The target was a bacterial Rlx domain protein.

Target sequence: MATIKLARSTSCSRCINYAEPRATVKSGFNCDVNYAKTQMKATRMIYGKDDKVQAHTLIQSFKPGEVTPEQANKLGYQLAEKVADGHQVAIYTHTDKDHIHNHLVINSVNMDTGLKFQAHGQKAIQEVKDMNDQMC

Starting minibinder: DENDPEANAAFAVFMDLVEFAAENDYSGIDFEMDPKTQSFAQMVATLRRYLDEFRKKFGPEAVAELERRVKALE

Predicted complex (target, then binder):
């Protein structure tokens, strides 16, 4: 069973710059992962919401030996579909520690509604944990 | 500025702390870092606060590497 943790930041680009160079597998939900920074910024600019929180990072940590990197990335993509419908998400799988980790960098702005992703406070975090537990 | 090496270094340590929380299933911190609104000193103070919570919960040995990373910024 994977554990999850959420963080938020005013700098989407730093979230991606941290995650991408360490990634052994990467994919994109609602975006091309190779252009994630520019595509996510464009969405924030279209809705005029490029200030304040720009991205959320969801870190999904697997137990040693439980998944391959490819399996982990696929599970991260599936989690993005469940928790971030309408948001662009870049999914980066890291294998440089005993625990394989996914970083899901979630653009703050929903492409369809223009509303921001709500993932702070204990209740919102618990809802993401529950969705992760259901799929794992 | 996305080319600010101090902000980038602080942000990397921030992500290392979030990864530690995920690895240890720790729920006591609402992680946030605001490089566009916080000074480097404010970011480092935030990292120190998060690390100190980990040290209290898990002991100094469990966080020794993270302690070195935060100290390098101080």
């Amino acid at each position: 069973m994977a554990t999850i943790k959420l963080a938020r930041s005013t700098s989407c680009s730093r979230c991606i710059n941290y995650a991408e160079p360490r990634a052994t597998v990467k994919s994109g939900f609602n975006c091309d992962v190779n252009y994630a920074k520019t595509q996510m910024k464009a969405t924030r600019m279209i809705y005029g919401k490029d200030d304040k929180v720009q991205a959320h990072t969801l870190i999904q940590s697997f137990k040693p030996g439980e998944v391959t990197p490819e399996q982990a990335n696929k599970l991260g993509y599936q989690l993005a579909e469940k928790v971030a419908d309408g948001h662009q998400v870049a999914i980066y799988t890291h294998t440089d520690k005993d625990h394989i980790h996914n970083h899901l960098v979630i653009n703050s702005v929903n492409m369809d509604t223009g509303l921001k992703f709500q993932a702070h406070g204990q209740k919102a975090i618990q809802e993401v944990k529950d969705m992760n537990d259901q799929m794992c | 500025d996305e080319n600010d090496p101090e902000a980038n270094a602080a942000f990397a340590v921030f992500m290392d702390l979030v990864e530690f929380a995920a690895e240890n299933d720790y729920s006591g911190i609402d992680f946030e870092m605001d490089p566009k609104t916080q000074s480097f000193a404010q970011m480092v103070a935030t990292l120190r606060r998060y690390l100190d919570e980990f040290r209290k919960k898990f002991g100094p040995e469990a966080v020794a590497e993270l302690e070195r990373r935060v100290k390098a910024l101080e």

All structures and binding effects described here were computed predictions, not measurements.

Round 1 made the substitutions F11L, V18M and A21L in the binder's first helix. F11 had rested against the target's S9, R14 and C15, V18 against its A7 and I59, and A21 against its K5. Predicted affinity fell sharply. L11 reached only target R14, and although M18 added target K5, the binder's nearby F14 and A22 lost side-chain contacts. Losing the aromatic ring may have hurt, as may crowding from the two larger side chains.

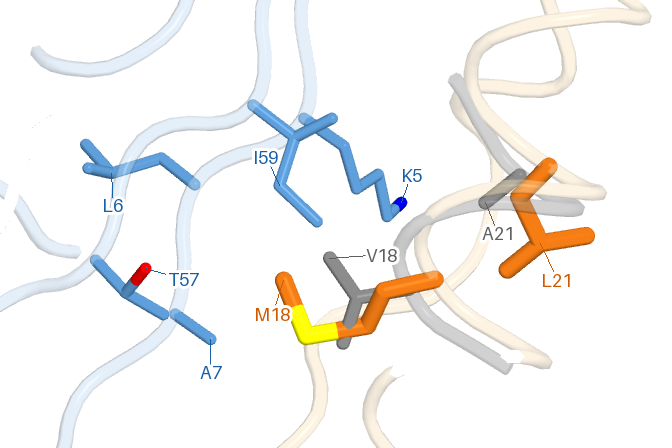
V18M and A21L near target K5, A7 and I59, with old side chains in gray, new ones in orange and target residues in blue. The close-ups each come from a single predicted structure, whose polar contacts are dashed; the discussion ignores those that don't recur across predictions.

Round 2 went back to the starting design with E19R, F20Y and M33F. E19 had formed hydrogen bonds with target Y18 and H103 and salt bridges with target R22 and K97. F20 had no lasting contact, and M33 used its backbone to hold target R8, S9 and T10. The combination was predicted to improve binding and became the current lead. R19 lay against target H101, close to the like charges of R22 and K97, while Y20 stayed free and F33 kept the backbone pairing. Elsewhere, binder F11 shifted from target S9 to Y18, binder M15 reached target I59, and binder D25 paired with target K129. These adjustments may have outweighed the poor charge match.

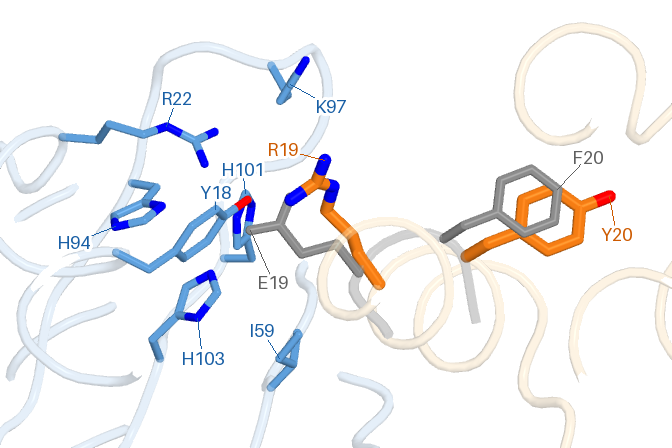
E19R and F20Y, with target Y18, R22, K97, H101 and H103.

V18L, R19T and D25Y came in round 3. In the current lead, V18 touched target K5, A7 and I59, R19 touched target H101, and D25 met target T3 and K129. This variant ranked worse. The new side chains kept much the same neighbors, but tyrosine could not form the salt bridge to K129, one possible contributor to the decline.

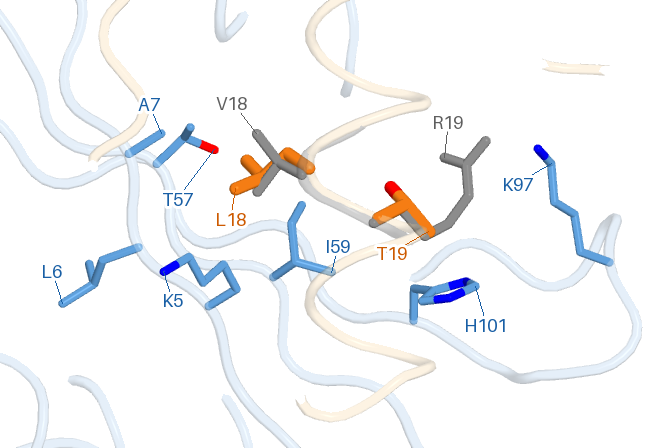
V18L and R19T beside target K5, A7, I59 and H101.

Round 4 altered the binder's loop with F33W, P35W and K36L. F33 had paired with the backbone of target R8 and T10, while P35 leaned on target R14 and K36 on target T10. The variant was predicted to bind much more weakly. The pairing survived, W35 added a backbone hydrogen bond to target T10, and L36 reached target K52, but binder D25 and D34 lost polar contacts. Bulky tryptophans and the loss of a stiff proline may have strained the loop, though the contacts hardly explained so large a drop.

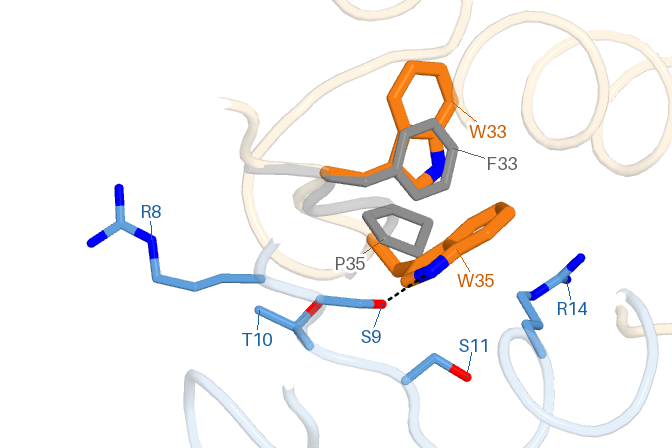
F33W and P35W along target R8, T10 and R14.

Round 5 introduced V18Q, R19G and D30F. V18 had sat among target K5, A7 and I59, R19 lay by target H101, and D30 formed a salt bridge with target R8. Predicted affinity was essentially unchanged, and the current lead stayed. Q18 kept valine's neighbors and added hydrogen bonds to target K5 and T57, whereas G19 and F30 only grazed the surface. Glutamine's gains may have offset the other losses.

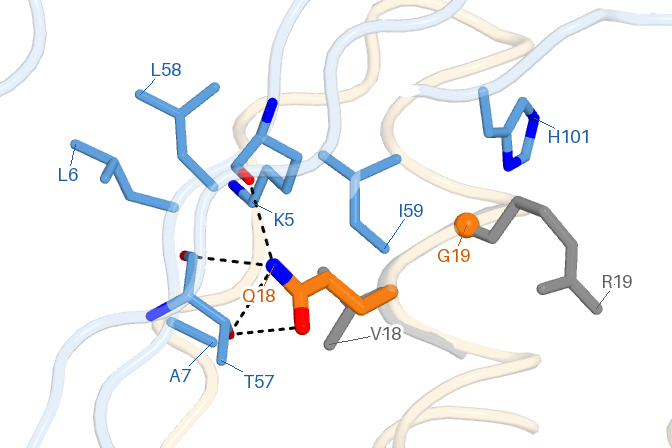
V18Q and R19G, with target K5, T57, I59 and H101.

In round 6, D1A, R19L and A21L replaced residues that contacted the target's R14, H101 and K5, respectively, with D1 doing so through its backbone. The set was expected to reduce affinity greatly. The binder could not be placed reliably on the target, so the cause was unclear, although A21L had also been part of round 1.

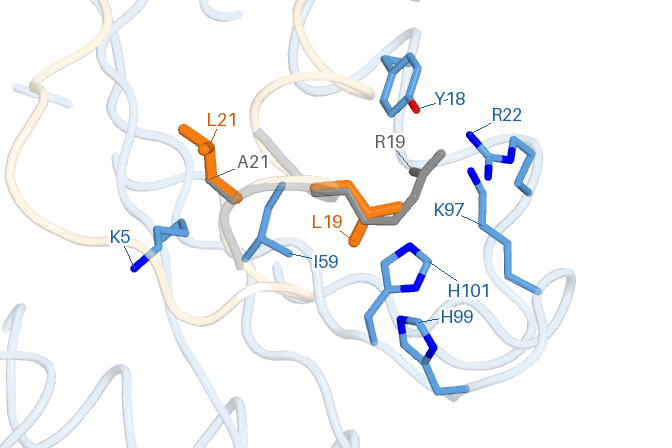
R19L and A21L near target K5, R22, K97 and H101.

Round 7 combined F14Y, D25N and E32V. F14 had touched target A7, while D25 and E32 formed salt bridges with target K129 and R8. Predicted affinity decreased. Y14 still touched target A7, but the neutral N25 and V32 gave up the salt bridges, and binder F31 slipped off target K5 and A7. A looser hold by the loop was a plausible cause.

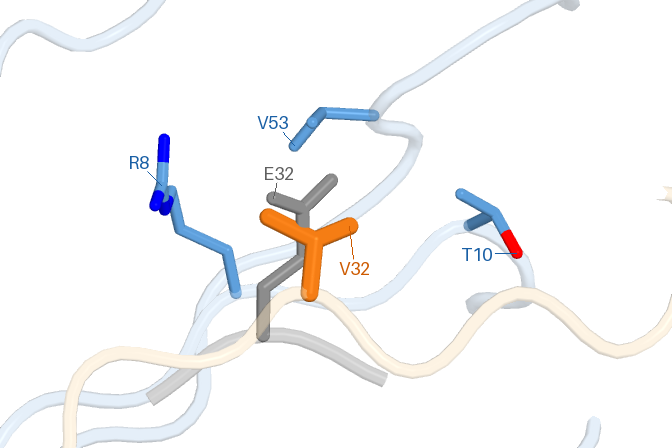
E32V beside target R8, T10 and V53.

Round 8 tried D1F, E2P and F11Y. D1 and E2 had hydrogen-bonded to target R14 and S13, and F11 nestled among target R14, C15 and Y18. The design ranked far worse. With no trustworthy bound structure, the effect of the altered N-terminus could not be separated from that of the added hydroxyl.

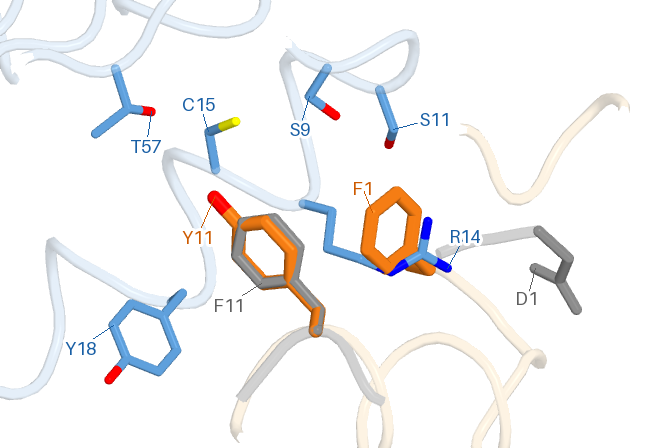
F11Y and D1F laid onto the current lead's pose, with target S9, R14, C15 and Y18.

F14V, R19V and F31E followed in round 9. F14 had contacted target A7, and R19 target H101. F31 laid its ring against target K5 and A7 while its backbone paired with target R8. The substitutions were predicted to impair binding severely. V19 touched target I59 and H101, but V14 made no lasting contact and E31 merely brushed target L6. Binder V18, A21 and A22 lost contacts too, suggesting that the two rings had supported a shared hydrophobic patch around target A7.

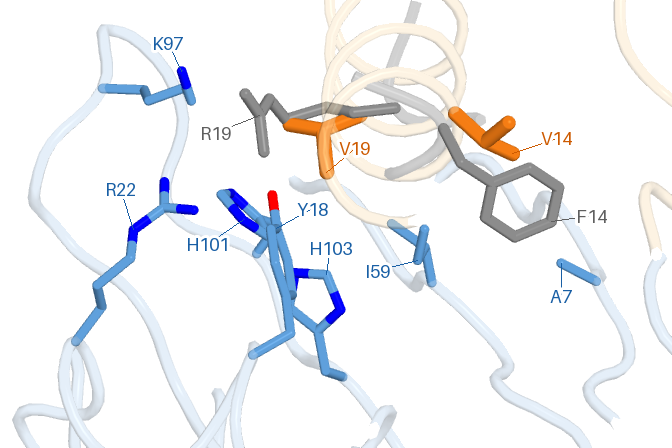
R19V and F14V, with target A7, I59 and H101.

Round 10 made E2H, D30E and F31E. E2 had bonded to target S13, D30 had paired with the charge of target R8, and F31 had covered target K5 and A7. Predicted affinity dropped steeply, and no dependable binding arrangement emerged. As in round 9, a charge in place of the binder's F31 ring was a reasonable suspect, though it was not tested alone.

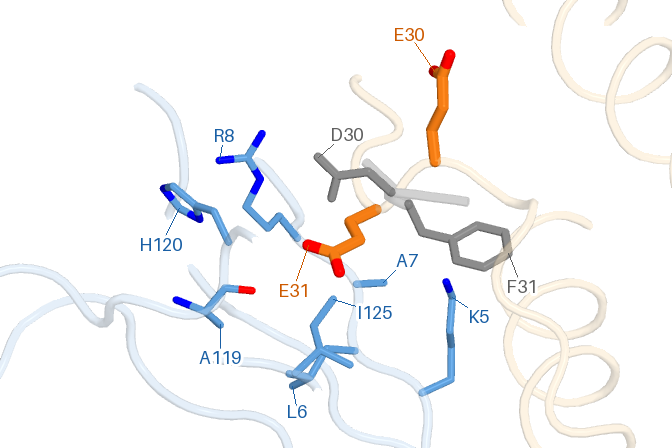
F31E and D30E near target K5, L6, A7 and R8.

Round 11 brought D1A, E2H and F14L, at positions that had touched the target's R14, S13 and A7, respectively. Much weaker binding was predicted. The binder's position was again too uncertain to read contacts from. Removing two acidic residues might have lessened attraction to this basic part of the target, and leucine might have been a poor stand-in for the ring.

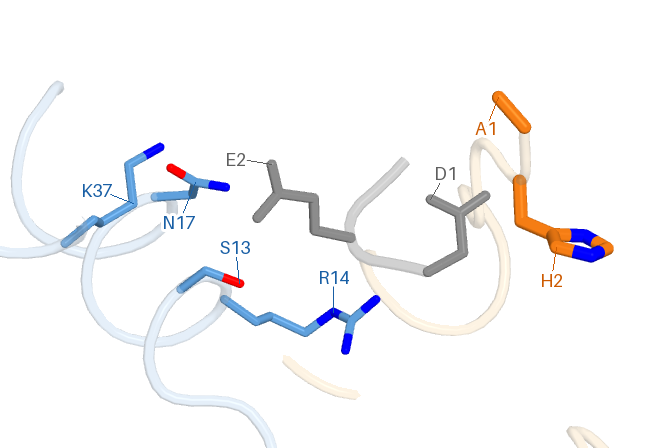
E2H and D1A laid onto the current lead's pose, with target S13, R14, N17 and K37.

Round 12 changed the loop with E32T, D34N and P35D. E32 had formed a salt bridge with target R8, D34 had hydrogen-bonded to target T10, and P35 had rested on target R14. The variant was predicted to bind more tightly and became the current lead. T32 held target R8 by a hydrogen bond, N34 stayed against target T10, and D35 added hydrogen bonds to T10 and a salt bridge to target R14. Binder E2 also paired with target K37, while binder D25 let go of target K129. An acid beside R14 offered an appealing explanation, but the gain belonged to the three substitutions together.

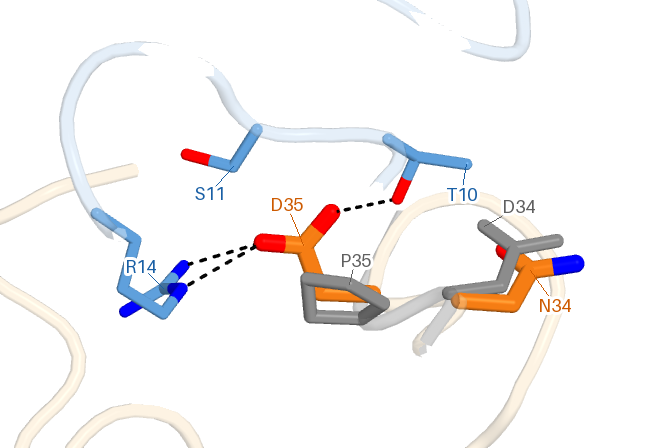
P35D and D34N beside target T10, S11 and R14.

Round 13 applied F14Y, K57H and A62N. F14 had lain against target A7, whereas K57 and A62, in the binder's second and third helices, had no consistent contact with the target. The set was expected to enhance affinity and was carried forward. Y14 kept its place and now hydrogen-bonded to the backbone of target R8, which it had not done in round 7. The revised loop may have let the hydroxyl find that partner, although the other two substitutions could have helped indirectly.

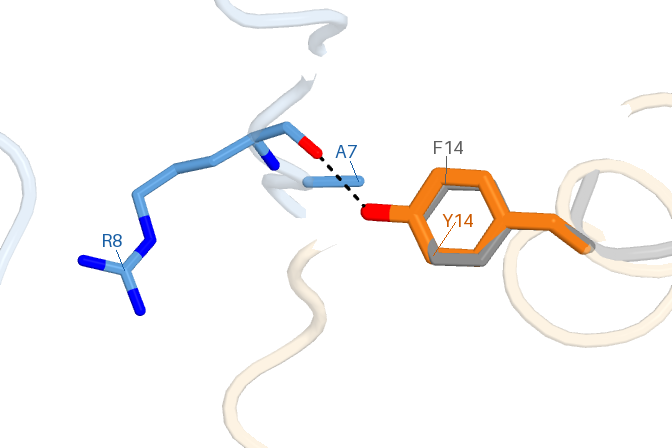
F14Y with target A7 and R8.

In round 14 the substitutions were N8E, F11Y and F31A. N8 had hydrogen-bonded to target R14, F11 sat among target R14, C15 and Y18, and F31 engaged target K5, A7 and R8. This design ranked far below the current lead. Y11 kept the same neighbors, but E8 and A31 scarcely reached the target, and binder Y14 lost its hydrogen bond. New bonds from binder R19 to target D96 and H101 did not compensate. Alanine has the same backbone as phenylalanine, so the loss of backbone pairing at position 31 suggested that the ring had held the loop in place.

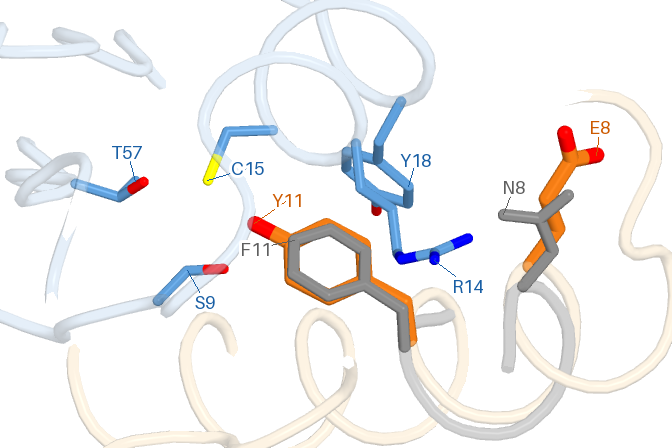
F11Y and N8E near target R14, C15 and Y18.

Round 15 tested R19E, T32V and N34D. R19 had touched target H101, T32 had hydrogen-bonded to target R8, and N34 lay against target T10. Predicted affinity held about level, so the current lead was kept. E19 regained a salt bridge to target K97 and a hydrogen bond to target H103, V32 touched R8 without bonding to it, and D34 stayed by T10. Gains and losses may have cancelled, or arginine may never have been the source of round 2's improvement.

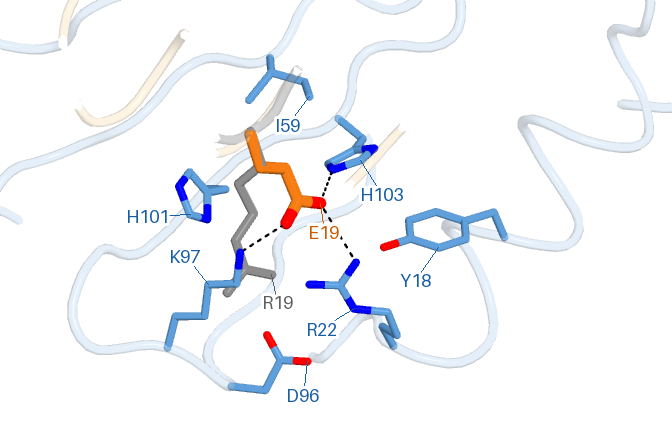
R19E among target R22, K97, H101 and H103.

Round 16 made F11Y, A21E and D25I. F11 had contacted target R14, C15 and Y18, with A21 against target K5 and D25 against target T3. The substitutions were predicted to impair binding. Y11 retained its contacts and E21 gained a salt bridge to K5, but I25 came away from the target. That loss, or the cost of burying the tyrosine hydroxyl without a partner, may have outweighed the new charge pair.

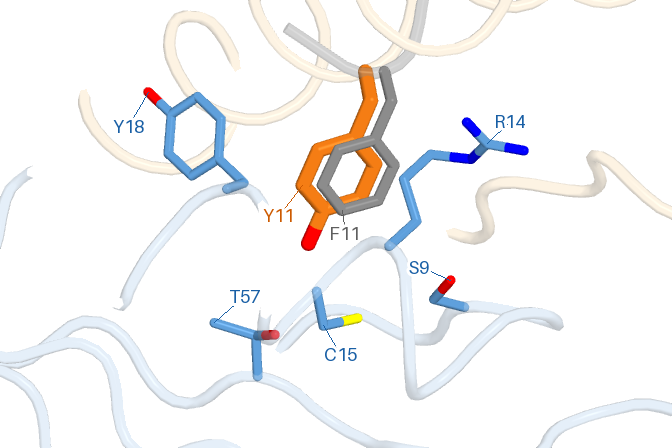
F11Y beside target S9, R14, C15, Y18 and T57.

The best design overall came from round 13. It carried F14Y, E19R, F20Y, E32T, M33F, D34N, P35D, K57H and A62N, and was predicted to bind far more tightly than the starting minibinder, with a confidently modelled interface.

Final sequence: DENDPEANAAFAVYMDLVRYAAENDYSGIDFTFNDKTQSFAQMVATLRRYLDEFRKHFGPENVAELERRVKALE

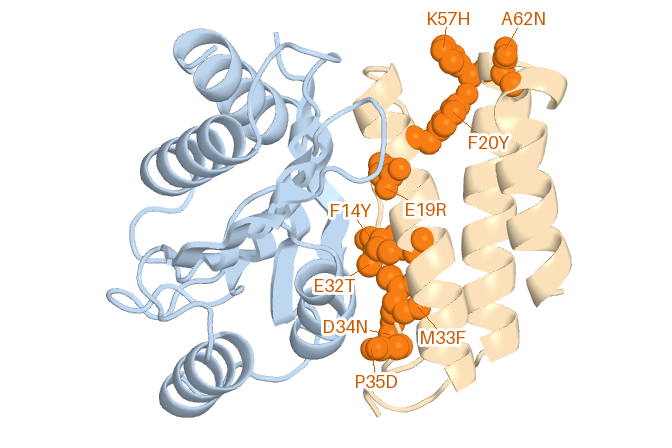
The final complex, with the target in pale blue, the binder in pale orange and side chains that differ from the start as orange spheres.

For this target, the predictions favored a binder with a hydrophobic helix face beside a loop that pairs with the backbone of target R8 and T10. On the binder's helix, that meant phenylalanine at 11 against target R14, C15 and Y18, methionine at 15, and an aromatic ring at 14 over target A7, with tyrosine fitting where it could bond to the backbone. Valine suited position 18, glutamine appeared tolerable there, and small alanines at 21 and 22 sat close to target K5 and I59. Position 19 seemed permissive, since arginine, glutamate and glycine all appeared in designs that matched or beat the lead of the time. In the binder's loop, the favored pattern was phenylalanine at 31 and 33, small polar side chains at 32 and 34, and aspartate at 35 facing target R14.

The predictions went against every design that replaced binder F11, F31 or D25, removed the ring at 14, enlarged A21, put tryptophans in the loop or changed the acidic D1 and E2. Because each of those substitutions came with others, they are best treated as patterns to avoid, with their individual costs still unknown.